A tyrosine on a helix of NusB, the transcription antitermination protein from Laribacter, is the landmark of this site, with a tryptophan, a leucine and several acidic residues nearby. The binder is a 122-residue nanobody (VHH), numbered sequentially along its chain and not by an antibody scheme. All structures and binding effects described here are computed, not measured in the laboratory.

Target sequence: MKTPRRRAREFAVQGIYQWQLNALTPATIEKNLRDNEQFAKADEALFRTLLYGVLNDPVRIESAIASHFERAPEDVSPVERAVLLMAAFELTQQAETPLAVIINEAIEIAKTFGGAEGHRFVNGVLDKYAAEVRPEEFEAVRSHRRNKRPAADKPVATDKPAAAE

Starting nanobody: QVQLVETGGGLVQAGGSLRLSCAASGNISSFLLIGWYRQAPGKQRELVAAIQGFGITNYADSVQGRFTISRDNAKNAVYLQMNSLTPEDTAVYFCNAKVPRPGGWGGSYDYWGQGTQVTVSS

Predicted starting complex, target first:
Amino acid sequence: MKTPRRRAREFAVQGIYQWQLNALTPATIEKNLRDNEQFAKADEALFRTLLYGVLNDPVRIESAIASHFERAPEDVSPVERAVLLMAAFELTQQAETPLAVIINEAIEIAKTFGGAEGHRFVNGVLDKYAAEVRPEEFEAVRSHRRNKRPAADKPVATDKPAAAE
Amino acid sequence: QVQLVETGGGLVQAGGSLRLSCAASGNISSFLLIGWYRQAPGKQRELVAAIQGFGITNYADSVQGRFTISRDNAKNAVYLQMNSLTPEDTAVYFCNAKVPRPGGWGGSYDYWGQGTQVTVSS
């Protein structure tokens, strides 16, 4: 069952896709999406924050992440581009949303609507960008994954990031 | 610059079937929308079918249930399967692609093929 916040992100991705297609304003996109009977189940405030936030300056967001693409621009799918713009916005402008949630939501939406390998591309770009814009949180998440060994093997807590290990 | 090449047109008897193909020079997974339009003599060009992301397809009312648009990423092609053809389907069929503008700009570029003739005899 999809949560209201997942639905909000999916609608925001659809809206960013429509903006790529027709250059519609955020207000027109929102009006069109409200015709979908499932829109009432979405977190409306999150949807608006994501859609209007991305479309306020999409050139700035894309230029901030473009150095992390390992594909030519003509090989990036519009679904993957929409997911990346939204997740990049969240990583810098939604400090209250945990990094792991942002990346997981982006990956799952890319799996649902993108090509077979699109989620790997999205994950690769967002890992690099997350490390850039949330370095402390990124290292904490990475260190936690490395230290999930059985408790008997787990060392006493250390300040050093696990990446050096 | 994307180039589109339609194939599969020709003469067919009423009730018959044809499959049109649209081959693209660019990667079709990066296109926003690929569709088929048709133009009969003396008529305006009209949308027949379109496919875009999110599993969305659109069909003209006159072809709903008879025509199916599909894409094959491995062959980098889009197809229009046309079944139960009638003389009213006689037209030049054009492939259209909408491709995103680079650099985080909104909107898209339109590209058109040269068209392929479909003629349905009674």
């Amino acid at each position: 069952m999809k949560t209201p916040r997942r639905r909000a992100r999916e609608f925001a991705v659809q809206g960013i896709y429509q903006w790529q297609l027709n250059a519609l304003t955020p207000a027109t996109i929102e009006k069109n999406l409200r015709d979908n009977e499932q829109f009432a189940k979405a977190d409306e405030a999150l949807f608006r924050t994501l859609l209007y936030g991305v479309l306020n300056d999409p050139v700035r967001i894309e230029s901030a992440i473009a150095s992390h693409f390992e594909r030519a621009p003509e090989d990036v799918s519009p679904v993957e581009r929409a997911v990346l713009l939204m997740a990049a916005f969240e990583l810098t402008q939604q400090a209250e949303t945990p990094l792991a949630v942002i990346i997981n939501e982006a990956i799952e939406i890319a799996k649902t609507f993108g090509g077979a390998e699109g989620h790997r591309f999205v994950n690769g770009v967002l890992d690099k960008y997350a490390a850039e814009v949330r370095p402390e949180e990124f290292e904490a998440v990475r260190s936690h994954r490395r230290n999930k060994r059985p408790a008997a093997d787990k060392p006493v807590a250390t300040d050093k990031p696990a990446a050096a290990e | 610059q994307v180039q589109l090449v339609e194939t599969g047109g020709g003469l067919v008897q009423a009730g018959g079937s044809l499959r049109l193909s649209c081959a693209a020079s660019g990667n079709i997974s990066s296109f926003l929308l690929i569709g088929w339009y048709r133009q009969a003599p003396g008529k305006q060009r009209e949308l027949v079918a379109a496919i875009q992301g999110f599993g969305i397809t659109n069909y003209a009312d006159s072809v709903q249930g008879r025509f199916t648009i599909s894409r094959d990423n491995a062959k980098n092609a889009v197809y229009l399967q046309m079944n139960s053809l009638t003389p009213e389907d006689t037209a030049v069929y054009f492939c259209n692609a909408k491709v995103p503008r680079p650099g985080g700009w909104g909107g898209s570029y339109d590209y058109w093929g040269q068209g392929t003739q479909v003629t349905v005899s009674s």

That tyrosine is NusB Tyr17. In the starting model it lies against nanobody Leu32 and Phe54 and hydrogen-bonds to the backbones of CDR1 and CDR2, while CDR3 runs past NusB Trp19, Gln20 and Leu21. Each trial edits the best nanobody so far, called the parent, and is compared with it.

## Trial 1: Lys98→Tyr

In predicted binding, the Lys98→Tyr variant falls far short of the parent and is dropped. Lys98, in CDR3, rests against NusB Leu21. The tyrosine variant yields no reliable model of the complex, so its contacts are unknown. A rigid ring may not fit where the flexible lysine does.

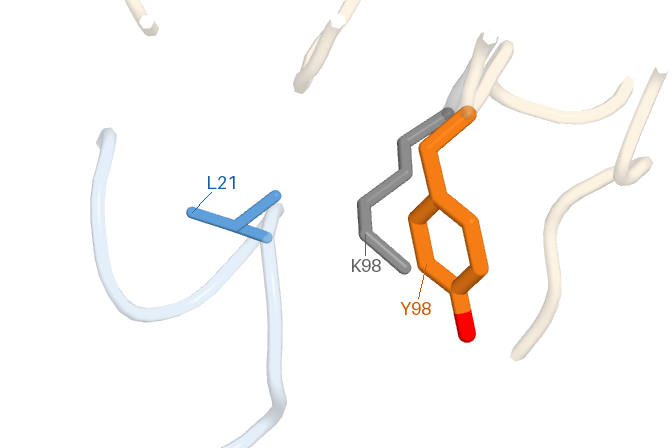
Lys98→Tyr beside NusB Leu21, with the old side chain in gray, the new one in orange and the target in blue. Each close-up shows one of several predicted models, with close polar atoms joined by dashes; the text goes by what most predictions agree on, which may be fewer bonds.

## Trial 2: Gly104→Trp

The model suggests that Gly104→Trp leaves affinity lower than before, so glycine stays. The backbone of this CDR3 glycine hydrogen-bonds to NusB Glu62. Tryptophan loses that bond and, for all its size, only grazes NusB Val59, which appears to be a poor exchange.

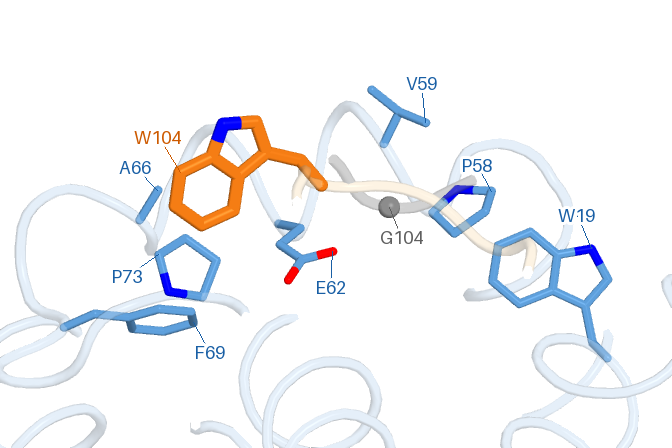
Gly104→Trp with surrounding NusB residues, including Trp19, Val59 and Glu62.

## Trial 3: Gly106→Leu

Judged against the parent, Gly106→Leu confers greatly diminished predicted binding and is discarded. Gly106, in CDR3, skims NusB Trp19, Gln20 and Ala23. Leucine settles against Trp19, but nanobody Leu32 loses its packing with NusB Tyr17, Lys98 its contact with NusB Leu21, and Gly104 its bond to NusB Glu62. Making room for the side chain probably shifts the wider interface.

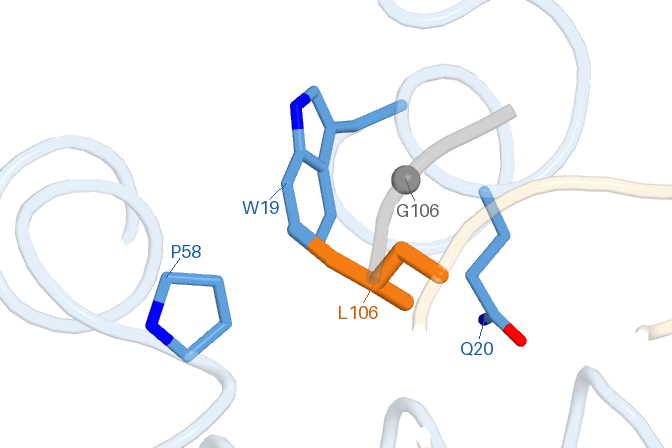
Gly106→Leu with NusB Trp19, Gln20 and Pro58.

## Trial 4: Phe31→Ile

Phe31→Ile keeps computed affinity near the parent's baseline and is not adopted. Either side chain at this CDR1 position only brushes NusB Tyr17 and Pro78. Elsewhere, nanobody Asn27 gains contact with NusB Glu74 and nanobody Ser108 with NusB Leu21, while nanobody Ser30 loses its hydrogen bond to the Glu74 backbone. The aromatic ring seems dispensable.

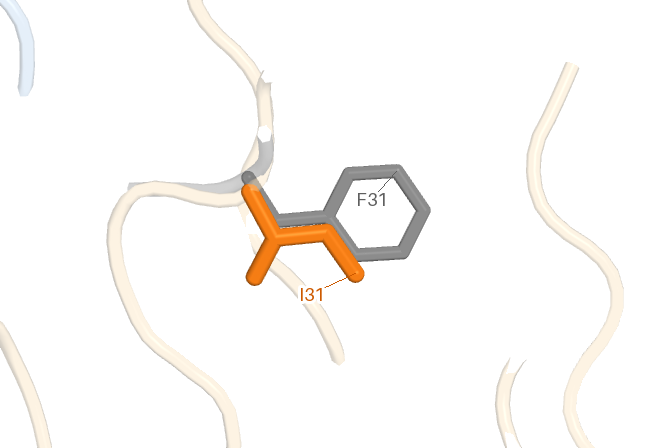
Phe31→Ile, with no NusB residue close enough to be drawn.

## Trial 5: Gly104→Val

Under Gly104→Val, interaction with NusB is expected to be disfavoured, and the parent stands. Valine loses the bond to NusB Glu62 and finds no stable contact. Its neighbour Trp105 picks up packing with NusB Trp19 and Gln20 and a bond to Glu62, but nanobody Gly107 and Ser108 lose their hydrogen bonds to the target backbone from Trp19 to Leu21. Since tryptophan also does worse here, the loop may need a shape that glycine adopts most easily.

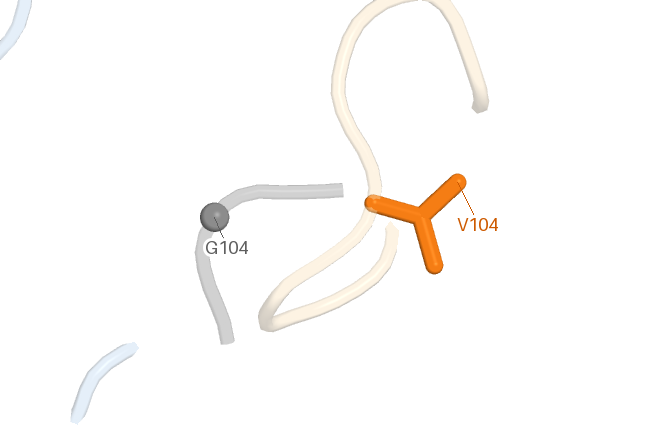
Gly104→Val, with the old binder laid onto the new pose and no NusB residue near enough to draw.

## Trial 6: Gly106→Val

The Gly106→Val variant underperforms the parent in modelled binding and is set aside. Valine makes fuller contact with NusB Trp19 and Ala23 than glycine does. However, nanobody Leu33 and Lys98 lose their packing with NusB Leu21, and nanobody Ser30 loses its bond to NusB Glu74. As with leucine, a local gain comes with losses farther away.

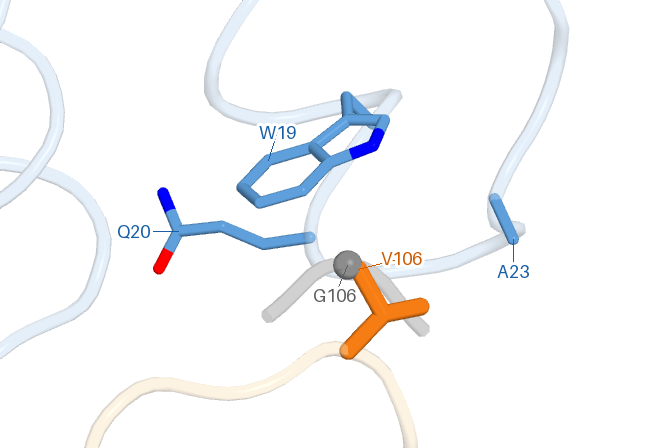
Gly106→Val with NusB Trp19, Gln20 and Ala23.

## Trial 7: Trp105→Arg

The model suggests that Trp105→Arg leaves affinity higher than before, and this variant becomes the parent. The CDR3 tryptophan lies against NusB Val59, whereas arginine makes only glancing contact with NusB Trp19. These contacts do not explain the gain. A flexible, positive side chain may suit a surface that carries NusB Glu62, although no salt bridge is seen.

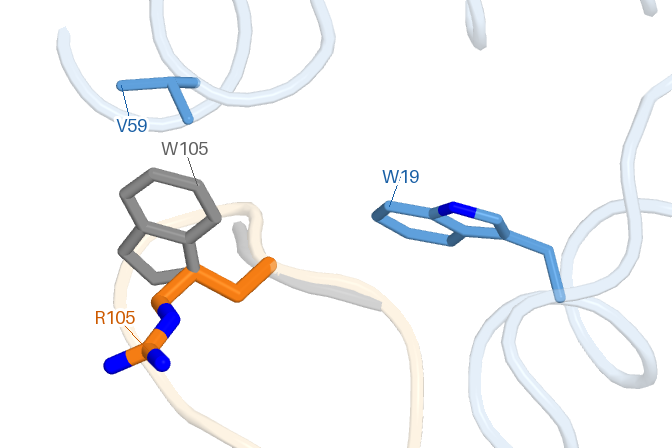
Trp105→Arg with NusB Trp19 and Val59.

## Trial 8: Leu32→Ala

Judged against the new parent, Leu32→Ala confers much weaker predicted binding, so leucine stays. This CDR1 side chain nestles among NusB Tyr17, Gln20, Leu21 and Pro78. Alanine keeps the backbone bond to Tyr17, but its packing extends only to Leu21 and Pro78. Nanobody Pro100 gains contact with NusB Gln20 and Pro78, while nanobody Arg101 loses a backbone bond to NusB Arg81. Leucine's bulk is probably needed to fill this largely nonpolar patch.

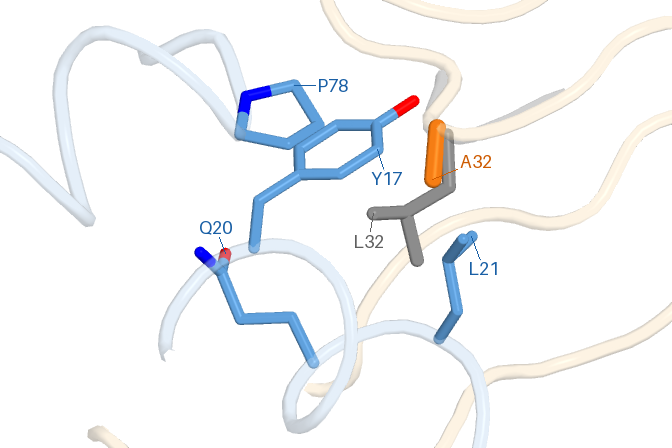
Leu32→Ala with NusB Tyr17, Gln20, Leu21 and Pro78.

## Trial 9: Pro102→Tyr

With the parent as the baseline, Pro102→Tyr keeps predicted affinity about level and is not carried forward. The CDR3 proline just reaches NusB Arg81, while tyrosine spreads across the target's Pro73, Glu74 and Arg81. Covering more of this mostly charged surface brings no evident benefit, perhaps because displacing water from it offsets the packing.

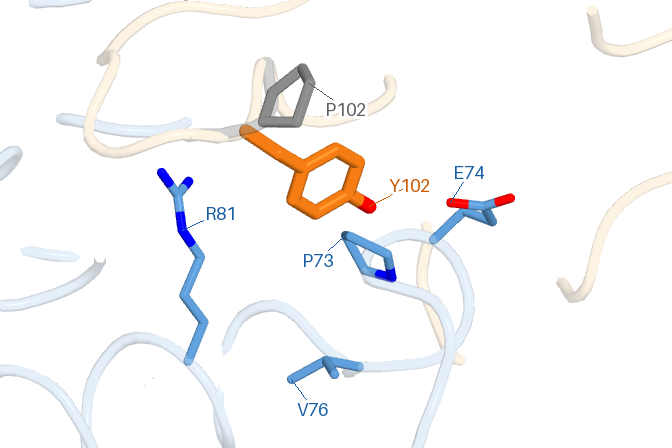
Pro102→Tyr with NusB Pro73, Glu74, Val76 and Arg81.

## Trial 10: Ser30→Trp

Under Ser30→Trp, interaction with NusB is predicted to be strongly disfavoured, and the edit is dropped. Ser30, in CDR1, hydrogen-bonds to the backbone of NusB Glu74 and sits against NusB Asp75. Tryptophan keeps the Asp75 contact but loses the bond. A new bond from nanobody Gln52 to NusB Gln18 and contact between nanobody Pro100 and NusB Pro78 do not compensate. The large ring may be hard to accommodate here.

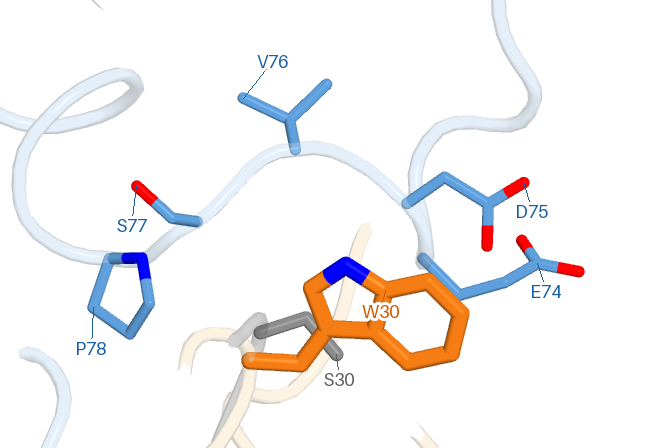
Ser30→Trp with the NusB stretch from Glu74 to Pro78.

## Trial 11: Leu33→Gln

The Leu33→Gln variant outperforms the parent in predicted binding and replaces it, carrying Arg105 along. Leu33, in CDR1, leans on NusB Leu21, which glutamine only grazes. Reduced contact does not account for the improvement. One possibility is that a polar amide is better suited than leucine to a position partly open to water.

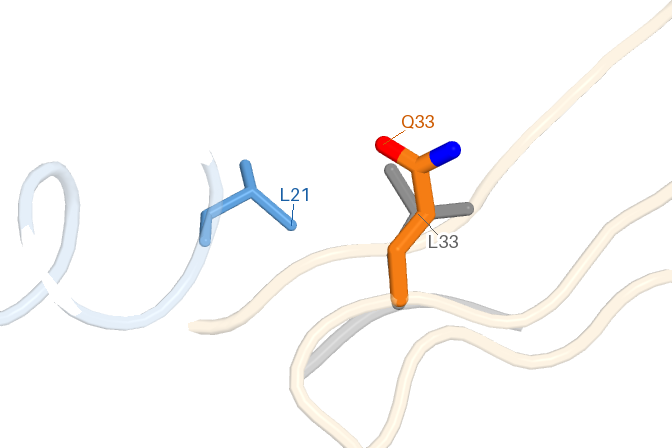
Leu33→Gln beside NusB Leu21.

## Trial 12: Pro100→Thr

The model suggests that Pro100→Thr leaves affinity about where it was, so proline stays. This CDR3 proline lightly contacts NusB Gln20, Pro78 and Arg81. Threonine sits more firmly against Pro78, but nanobody Ser108 loses a backbone-to-backbone bond with NusB Gln20. The gain and loss may cancel.

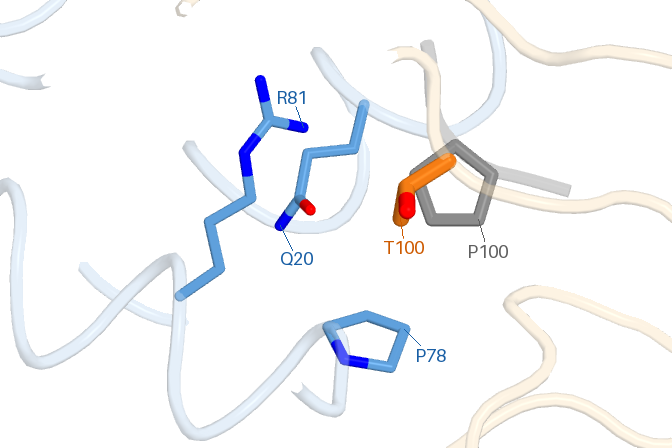
Pro100→Thr with NusB Gln20, Pro78 and Arg81.

## Trial 13: Ser108→Asn

Judged against the parent, Ser108→Asn confers diminished binding in the model and is discarded. Ser108, in CDR3, pairs its backbone with that of NusB Gln20, and both bonds to the backbone of NusB Leu21 and rests against that residue. Asparagine still bonds to those target backbones, but the backbone pairing and the packing are gone. The smaller serine probably lets the chains lie closer.

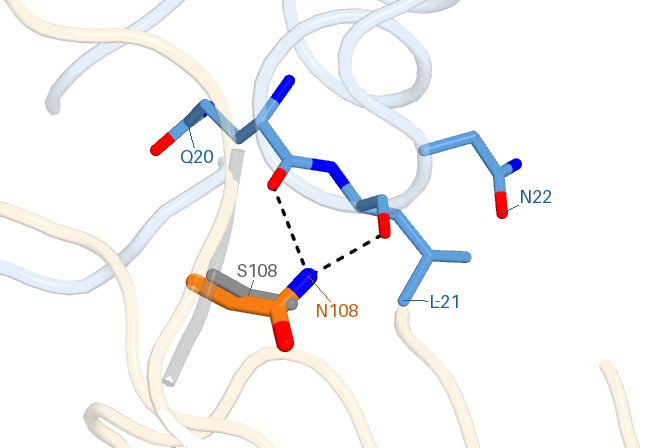
Ser108→Asn with NusB Gln20, Leu21 and Asn22.

## Trial 14: Ser29→Asn

Ser29→Asn holds predicted affinity near the baseline, and the parent is unchanged. Serine and asparagine alike make only faint contact with NusB Ser77 and Pro78. This CDR1 position appears too peripheral for a swap between small polar residues to matter.

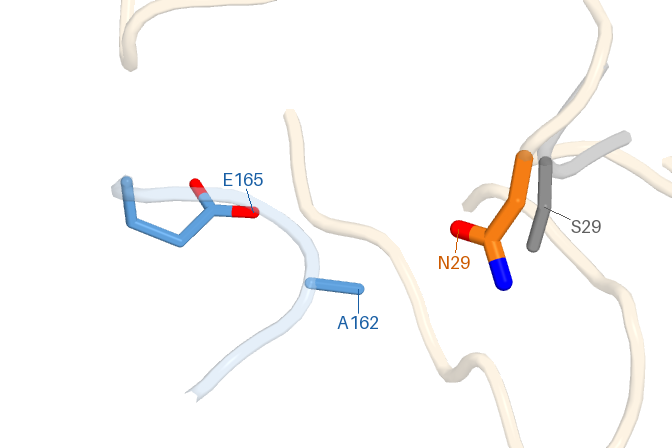
Ser29→Asn with NusB Ala162 and Glu165.

## Trial 15: Asn27→His

Under Asn27→His, interaction with NusB is expected to be essentially unaffected, and the edit is not kept. The CDR1 asparagine brushes NusB Glu74 and Asp75, and histidine brushes only Asp75. Nanobody Pro100 gains contact with NusB Pro78, to no apparent effect. Neither side chain at position 27 engages the acidic pair closely.

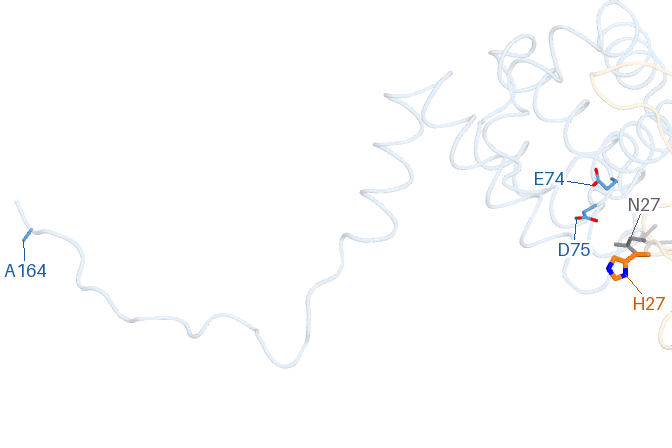
Asn27→His with NusB Glu74, Asp75 and Ala164.

## Trial 16: Ser30→Leu

The Ser30→Leu variant's computed binding parallels the parent's, so serine stays. Leucine trades the bond to the NusB Glu74 backbone for packing against NusB Asp75 and Ser77. Nanobody Gln52 gains contact with NusB Leu21, and nanobody Ser108 loses its backbone pairing with NusB Gln20. The Ser30 bond thus looks replaceable, which suggests that tryptophan's penalty owes more to size or shape.

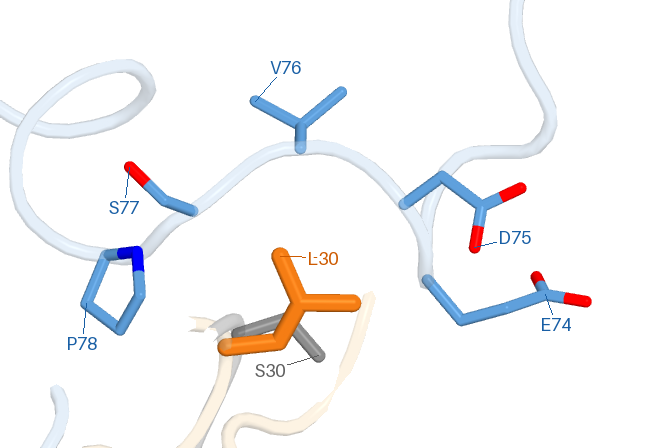
Ser30→Leu with the NusB stretch from Glu74 to Pro78.

## Trial 17: Asn27→Lys

The model suggests that Asn27→Lys leaves affinity much as it was, and the parent stands. Lysine lies against NusB Asp75, where asparagine only skirts the target's Glu74 and Asp75. Despite the opposite charges, no salt bridge appears, and water may screen the attraction at this edge.

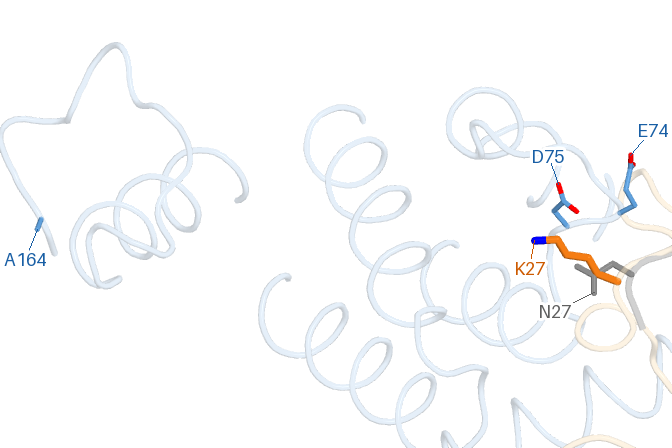
Asn27→Lys with NusB Glu74, Asp75 and Ala164.

## Trial 18: Gly106→Met

With the parent as the baseline, Gly106→Met lowers predicted affinity and is dropped. Methionine presses against NusB Trp19 and Ala23, which glycine only skims. Nanobody Gln52 gains contact with NusB Tyr17 and Leu21, and nanobody Gly103 gains a backbone bond to NusB Glu62, but nanobody Ser108 loses its pairing with NusB Gln20. Even a flexible side chain here seems to disturb the seating of the loop.

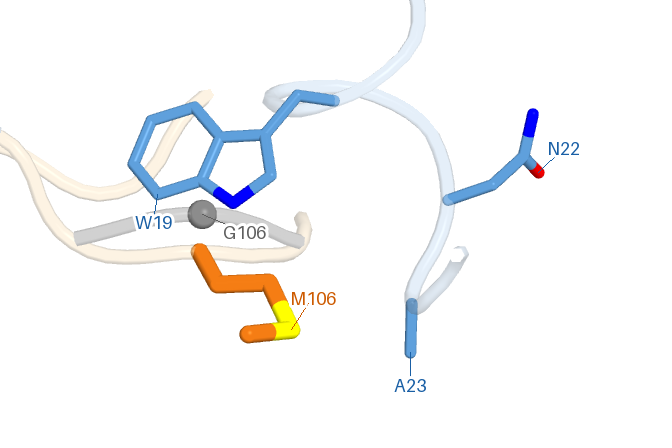
Gly106→Met with NusB Trp19, Asn22 and Ala23.

## The resulting design

The best design carries Leu33→Gln/Trp105→Arg and is predicted to bind far better than the starting nanobody. In its confidently modelled interface, the backbones of nanobody Arg101 and Arg105 hydrogen-bond to NusB Arg81.

Final nanobody: QVQLVETGGGLVQAGGSLRLSCAASGNISSFLQIGWYRQAPGKQRELVAAIQGFGITNYADSVQGRFTISRDNAKNAVYLQMNSLTPEDTAVYFCNAKVPRPGGRGGSYDYWGQGTQVTVSS

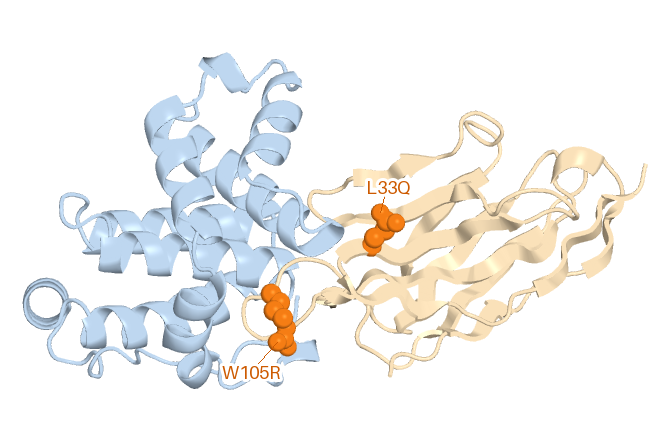
The whole final complex, with NusB in pale blue, the nanobody in pale orange and the Leu33→Gln/Trp105→Arg side chains as orange spheres.

## What NusB wants from a binder

The predictions favour substantial hydrophobic side chains around NusB Tyr17. Nanobody Leu32 fills the space beside it, and trimming it to alanine is very costly. Nanobody Phe54 covers the target's Val13, Gln14, Tyr17, Val79 and Phe113, and the neighbouring Gly53 backbone bonds to Tyr17, although neither position is tested by an edit.

In CDR3, they favour small residues that allow backbone hydrogen bonding to NusB Trp19, Gln20, Leu21 and Glu62: glycine at 104 and 106 and serine at 108, alongside the untested Gly107. Lysine is strongly preferred to tyrosine at nanobody position 98. Glutamine at 33 and arginine at 105 do better than the hydrophobic residues they replace, for reasons the contacts leave open.

Nanobody positions 27, 29, 31, 100 and 102 tolerate the edits tried without benefiting, and position 30 accepts serine or leucine but not tryptophan. Above all, the predictions argue against adding bulk at glycines 104 and 106, where every replacement tried loses existing hydrogen bonds and weakens modelled binding, even when it adds packing of its own.